Biochemist: The target is a bacterial type II toxin-antitoxin system MqsA family antitoxin: MTCGICGETTTDGHVTVTLERGRTVAVFRGVPAQVCPQCGEEWVDGEDAKRLDAALAKLVEAGVQVDVRDYAAAA

The starting nanobody, numbered sequentially like the target, is: QVQLVESGGGLVQAGGSLRLSCAASGFTSGYNYSAWYRQAPGKEREWVAAIRWNTGTTKYADSVKGRFTISRDNAKNTVYLQMNSLKPEDTAVYYCYVSNLERYWGQGTQVTVSA

Predicted starting complex, target first:
């Protein structure tokens, strides 16, 4: 893929995504992403991004303050 | 509402220095990545430098490596671009960029380097 920031070819990788909303901090390890070797930006697929946002919303609703987990893509 | 405000641009003679600032506010989900872009009239937007906040890792375009330094101040939620040894070809509007899952752009600040 082509990085939308610098135009370099991205590589397949897995990244740690940290999200904060209100009092909740959620860390998701092992998220599939295209990683730009030049500028270092991480490109998460739209379906994974939606899943991460939904997971964060549930943690916020449940009053969780800190959650660290391995990311699991849908089966 | 997320807002990014760039400042520090201006007119400078070749060989001079400028320091750009990008102050960020209004984030509800935080961000881990910041970068500077530039766009000269009639040209495509060009990536300049980036910093990843959680590791402090920095990256630079070849055209600015050794002359520009990106840095951050977490207490002020501000990203800086120190530009030294400026050349006329560095003349452009410089844009701040931040991201996590969502991406945000600043309005830009003009840098003009005269020969």
């Amino acid at each position: 893929m082509t990085c939308g920031i610098c135009g370099e070819t991205t590589t397949d990788g897995h990244v740690t995504v940290t999200l904060e909303r209100g009092r909740t901090v959620a860390v998701f390890r092992g998220v599939p992403a295209q990683v730009c070797p030049q500028c270092g930006e991480e490109w998460v697929d739209g379906e994974d991004a939606k899943r991460l946002d939904a997971a964060l919303a549930k943690l916020v609703e449940a009053g969780v303050q800190v959650d660290v987990r391995d990311y699991a893509a849908a089966a | 509402q997320v807002q990014l405000v760039e400042s520090g641009g201006g007119l400078v003679q070749a060989g001079g220095s400028l320091r750009l600032s990008c102050a960020a506010s209004g984030f509800t989900s935080g961000y881990n990545y910041s970068a500077w872009y530039r766009q000269a009239p009639g040209k495509e937007r060009e990536w300049v430098a980036a910093i990843r906040w959680n590791t402090g890792t920095t990256k630079y375009a070849d055209s600015v490596k050794g002359r520009f330094t990106i840095s951050r101040d977490n207490a002020k939620n501000t990203v800086y671009l120190q530009m030294n040894s400026l050349k006329p070809e560095d003349t452009a509007v410089y844009y701040c960029y931040v991201s996590n899952l969502e991406r945000y752009w600043g309005q830009g600040t003009q840098v003009t380097v005269s020969a």

Structural biologist: All structures and binding effects here are predictions, and none of these binders has been made or tested.

Biochemist: What do the binder substitutions G30->S and T57->I do?

Structural biologist: G30, in CDR1, only grazes the target's E20, and T57, in CDR2, has no lasting contact. The variant outperforms the start in silico and becomes the best design so far. S30 forms a backbone-to-backbone hydrogen bond with E20, which may secure the loop against that strand. I57 stays clear of the target, and the binder's framework Y37 loses its hold on target I5.

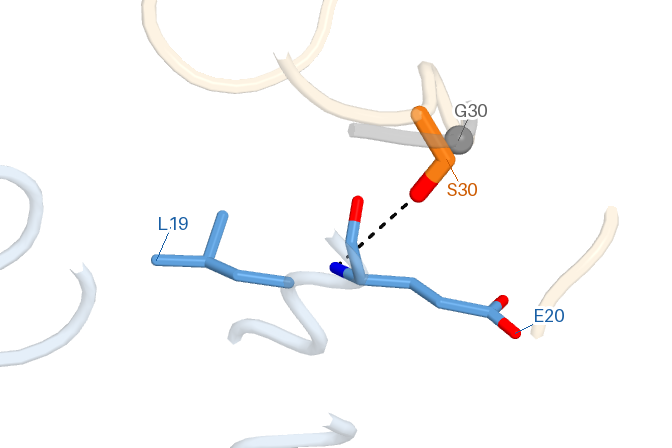
G30->S near target L19 and E20, with the old side chain gray, the new one orange and target residues blue. Here and below, any dashes link polar atoms that lie close in one sampled model; some don't hold up in repeat predictions, and the text doesn't count them.

Biochemist: What about S30->G, Y31->I and E102->Y on top of that?

Structural biologist: S30 has that backbone bond, while Y31 and CDR3's E102 make no persistent contact. Computed binding goes up, and all three are carried forward. Glycine keeps the bond to E20, so it doesn't require serine. I31 stays free, but Y102 lies against the target's helical D53 and hydrogen-bonds to it. Replacing an acid with a hydrogen-bond donor near an aspartate plausibly helps, though that substitution isn't isolated.

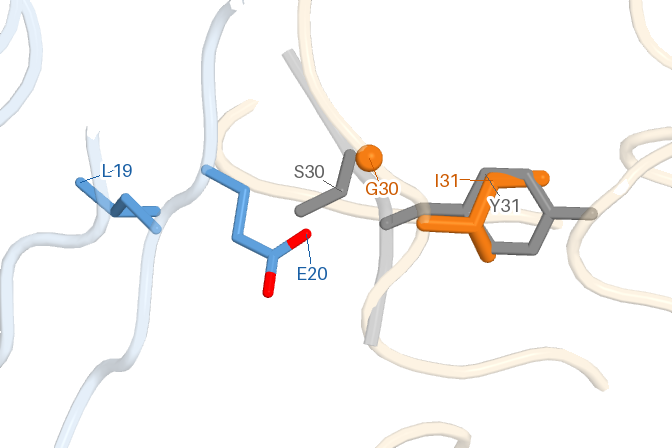
S30->G and Y31->I beside target L19 and E20.

Biochemist: How do N32->D, Y33->S and L101->F fare?

Structural biologist: In CDR1, N32 bonds to the backbone of target T18, while Y33 rests on I5, C39, G40 and E41 and bonds to C39's backbone. CDR3's L101 nestles against target L19, A49, L52 and D53. This is expected to be a far weaker binder. It has no reliable placement, but serine may leave a gap, or phenylalanine crowd leucine's site.

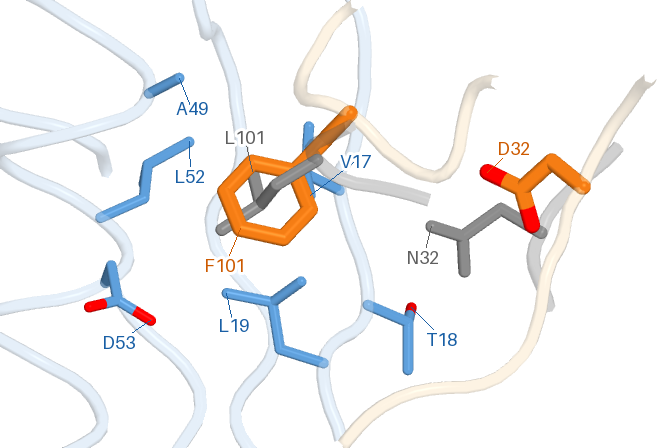
L101->F and N32->D with target T18, L19, A49, L52 and D53.

Biochemist: And T55->D with Y102->L?

Structural biologist: CDR2's T55 is out of regular contact, and Y102 engages target D53. The variant underperforms badly in silico, with no dependable binding mode. Leucine cannot hydrogen-bond through its side chain, which is a possible cause, although D55 could also contribute.

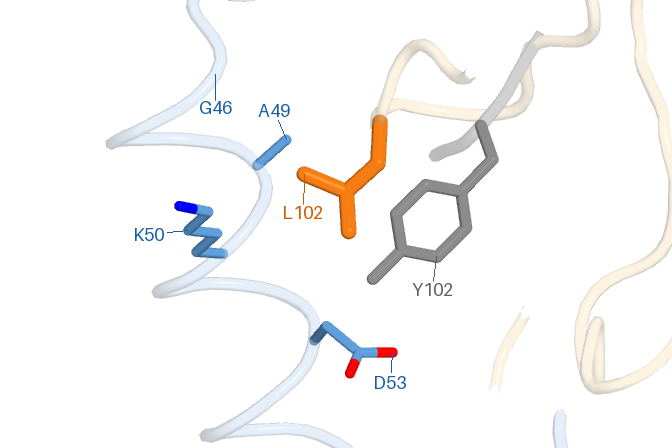
Y102->L near target A49, K50 and D53.

Biochemist: What happens with Y33->I and R52->K?

Structural biologist: Y33 covers the target's C39 loop. CDR2's R52 bonds to the backbone of target G40 and forms salt bridges with E41 and E42. Computed binding drops sharply, and the complex is uncertain. Lysine keeps the charge but lacks arginine's broad bonding group, and isoleucine lacks tyrosine's ring and hydroxyl. Either could matter.

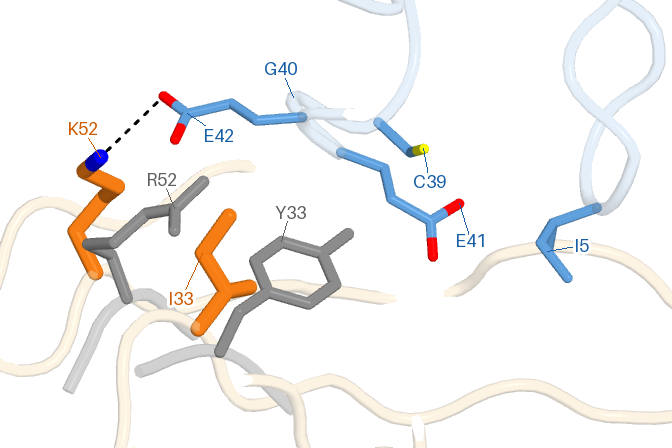
Y33->I and R52->K with target I5 and C39 through E42.

Biochemist: Where do S29->T and R103->K lead?

Structural biologist: CDR1's S29 hydrogen-bonds to target R21 and the E20 backbone. CDR3's R103 forms a salt bridge with target E41, bonds to E42's backbone and leans on W43. Computed binding is essentially unchanged, so the best design so far stays. T29 touches L19 and pairs with E20's backbone, and some other contacts shift. K103 reproduces arginine's interactions, suggesting that either long, positive side chain suits this spot.

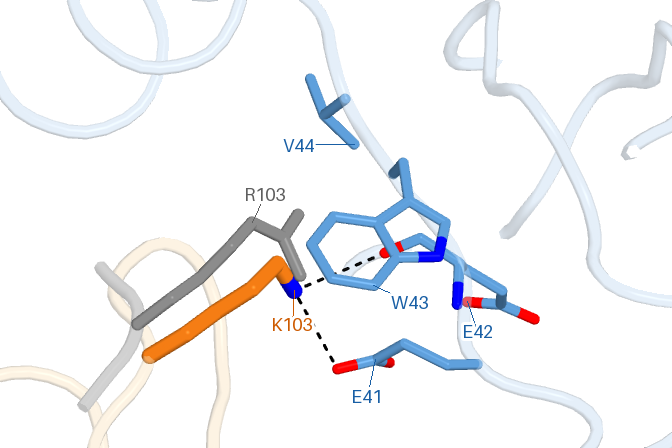
R103->K with target E41 through V44.

Biochemist: Take Y97->R, S99->Y and R103->W together.

Structural biologist: These CDR3 residues converge on target E41: Y97 and S99 through hydrogen bonds, R103 through its salt bridge. Y97 also contacts I5 and W43. The variant is expected to be much weaker, and its position on the target is unresolved. Bulky rings at 99 and 103 probably disrupt the polar network around E41.

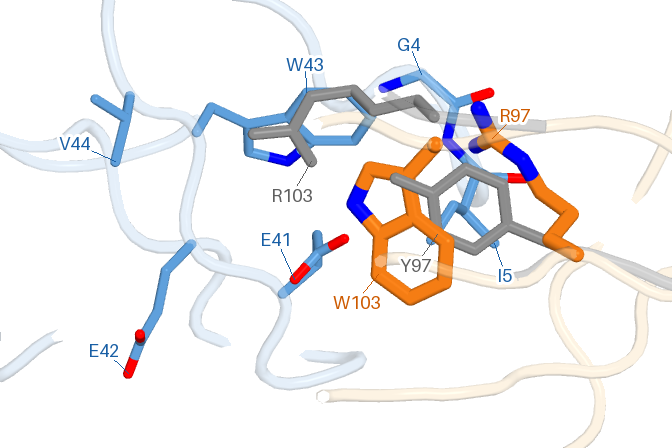
R103->W and Y97->R overlaid on the earlier design's pose, near target I5, E41 and W43.

Biochemist: What comes of K59->P and Y97->G?

Structural biologist: CDR2's K59 lies against target C39 and G40, and Y97 spans I5, E41 and W43. Computed binding falls steeply, leaving no trustworthy arrangement. Glycine removes the whole tyrosine side chain, and proline could distort the binder's own strand. Their effects can't be separated.

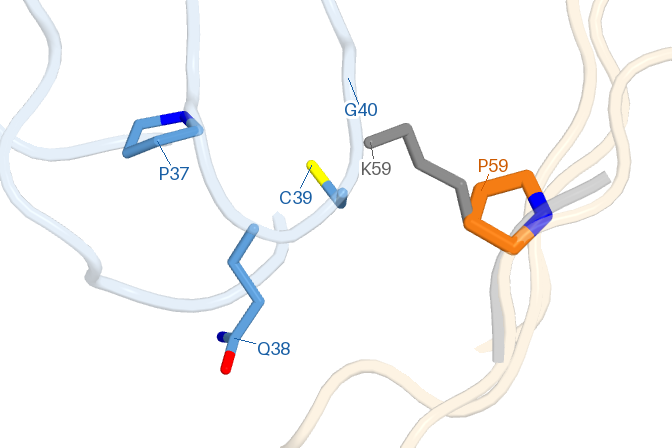
K59->P overlaid on the earlier design's pose, beside target P37 through G40.

Biochemist: How about S29->D, W53->T and T55->D?

Structural biologist: S29 bonds to target E20 and R21, while the binder's W53 and T55, in CDR2, make no sustained contact. This variant outperforms the best design so far in silico and replaces it. D29 rests against R21 and forms a salt bridge, a plausible source of the gain despite the like charge of target D53 nearby. T53 and D55 remain off the target. With D55 tolerated here, Y102->L looks the likelier cause of the earlier loss.

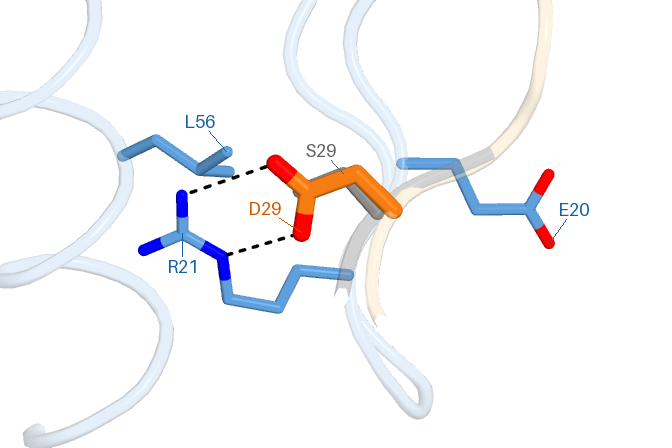
S29->D with target E20, R21 and L56.

Biochemist: From that design, what do Y97->F, Y102->L and R103->N give?

Structural biologist: Y97 and R103 hold target E41, and Y102 bonds to D53. The result is expected to be a much weaker binder, with no credible docking. Both hydroxyls and a positive charge disappear, presumably leaving those target acids short of partners.

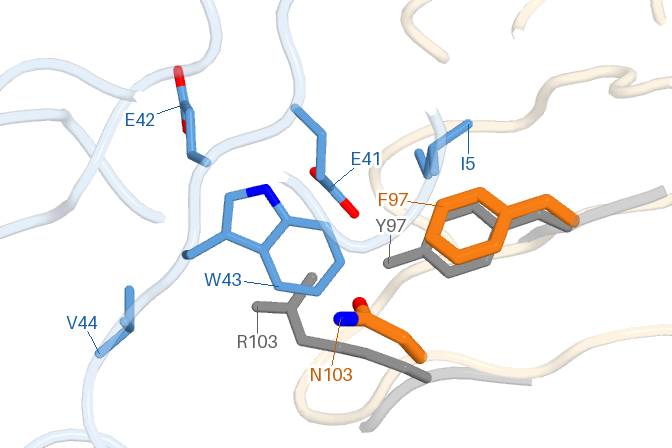
R103->N and Y97->F overlaid on the earlier design's pose, near target I5, E41 and W43.

Biochemist: And Y33->K, Y97->N and L101->H?

Structural biologist: Both tyrosines contact target I5 and E41, and L101 occupies the patch around L19 and L52. In silico, the variant underperforms by a wide margin. No clear complex emerges, but polar replacements likely cover these nonpolar surfaces poorly.

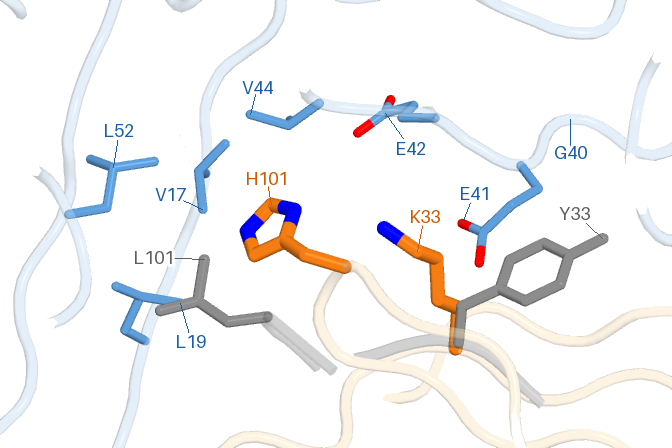
L101->H and Y33->K overlaid on the earlier design's pose, near target L19, E41 and L52.

Biochemist: What is the effect of G30->S, Y33->R and I57->T?

Structural biologist: G30 pairs with target E20's backbone, Y33 covers I5 and the C39 loop, and I57 has no regular partner. Computed binding goes down substantially. S30 keeps the backbone bond and adds one to E20's side chain, while T57 stays free. R33 bonds to G40's backbone and forms a salt bridge with E41, but gives up tyrosine's contacts with I5 and C39. The binder's D29 also stops resting on R21. I infer that the new charge pair can't replace the ring's fit.

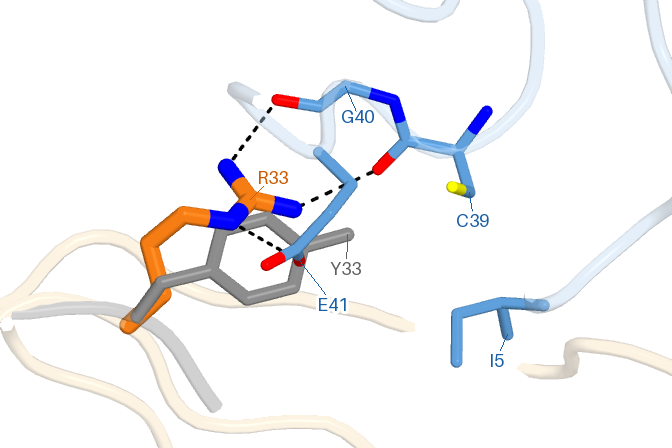
Y33->R with target I5, C39, G40 and E41.

Biochemist: What about Y33->N with L101->V?

Structural biologist: Y33 sits on the target's C39 loop, and L101 reaches between its L19 strand and L52 helix. A far weaker binder is expected, with no well-defined placement. Both replacements are smaller and may fall short of those surfaces.

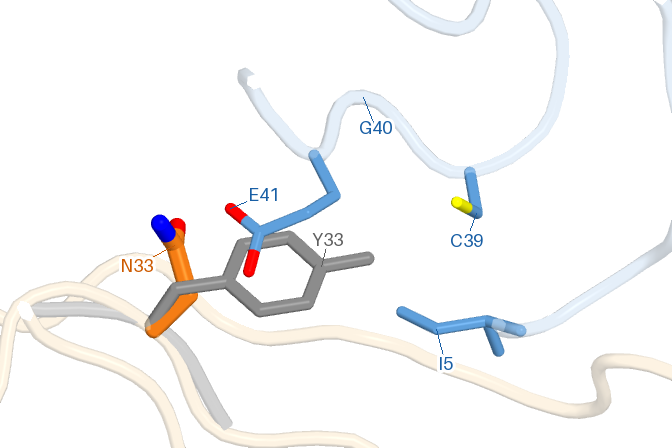
Y33->N overlaid on the earlier design's pose, near target I5 and C39 through E41.

Biochemist: How do T28->F and R103->H compare?

Structural biologist: CDR1's T28 only brushes target E20, R21 and G22, whereas R103 engages E41, E42 and W43. The variant underperforms heavily in silico. F28 remains peripheral, though neighboring CDR1 bonds rearrange. H103 still touches W43 and hydrogen-bonds to E41, but the salt bridge and the bond to E42's backbone are gone. Since lysine kept both, histidine's shorter, mostly neutral side chain is the likelier problem.

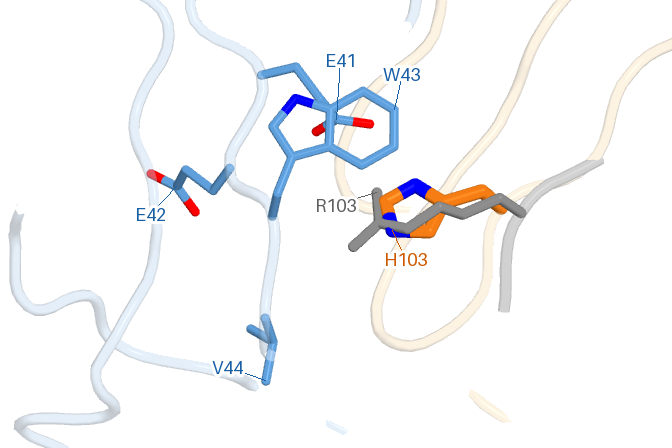
R103->H with target E41 through V44.

Biochemist: What do G30->S and Y33->W do together?

Structural biologist: G30 bonds to target E20's backbone, and Y33 to C39's. Computed binding is much lower, and the binding mode is uncertain. Serine at 30 was tolerated earlier, so suspicion falls on tryptophan, which is aromatic but larger and lacks the hydroxyl.

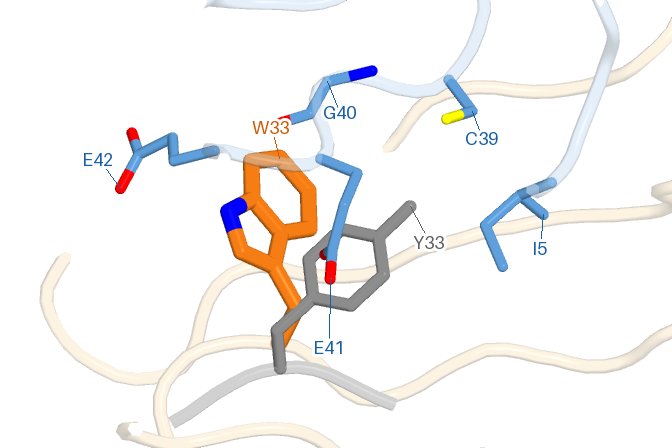
Y33->W with target I5 and C39 through E42.

Biochemist: And Y97->N with L101->S?

Structural biologist: Y97 contacts target I5 and E41, and L101 meets L19, A49, L52 and D53. The variant is expected to bind far more weakly, and it can't be placed reliably. Small polar residues probably leave both sites underfilled.

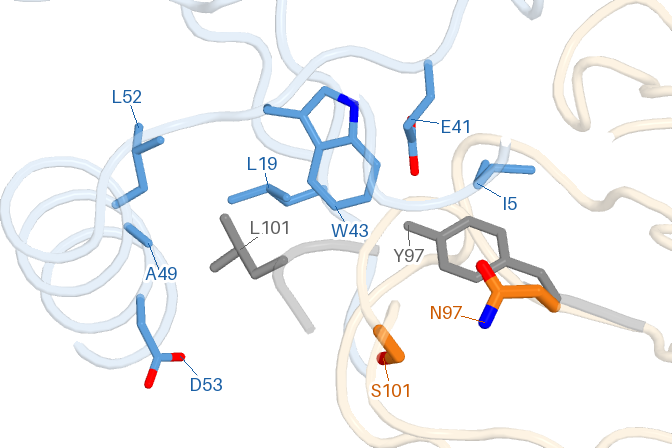
L101->S and Y97->N overlaid on the earlier design's pose, near target I5, L19, E41 and L52.

Biochemist: Which design comes out best overall?

Structural biologist: The one carrying S29->D, Y31->I, W53->T, T55->D, T57->I and E102->Y, with glycine restored at 30. It far outperforms the start in silico, with a confidently predicted interface. Its sequence is: QVQLVESGGGLVQAGGSLRLSCAASGFTDGINYSAWYRQAPGKEREWVAAIRTNDGITKYADSVKGRFTISRDNAKNTVYLQMNSLKPEDTAVYYCYVSNLYRYWGQGTQVTVSA

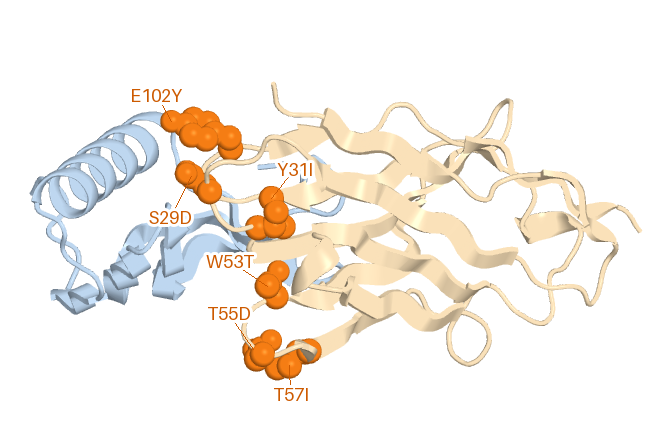
The final complex, with the target pale blue, the binder pale orange and side chains that differ from the start as orange spheres.

Biochemist: So what does this target want from a binder?

Structural biologist: The predictions favor aromatic cover for the target's I5 and C39 region, supplied by binder Y33 and Y97 with framework W47 and W105. They favor leucine at 101 against target L19, A49 and L52. Target E41 is best met by hydrogen-bond donors at 97 and 99 and a long positive side chain at 103, either arginine or lysine. At the edges, the favored design has tyrosine at 102 for target D53, aspartate at 29 for R21, and bonds from G30 and N32 to the backbone of the target's T18 to E20 strand.

They argue against replacing Y33, Y97 or L101, putting leucine at 102, or losing the charge at 103. Those substitutions always came with others, so each one's share is inferred. Binder positions 31, 53, 55 and 57 stay off the target and appear more open to change.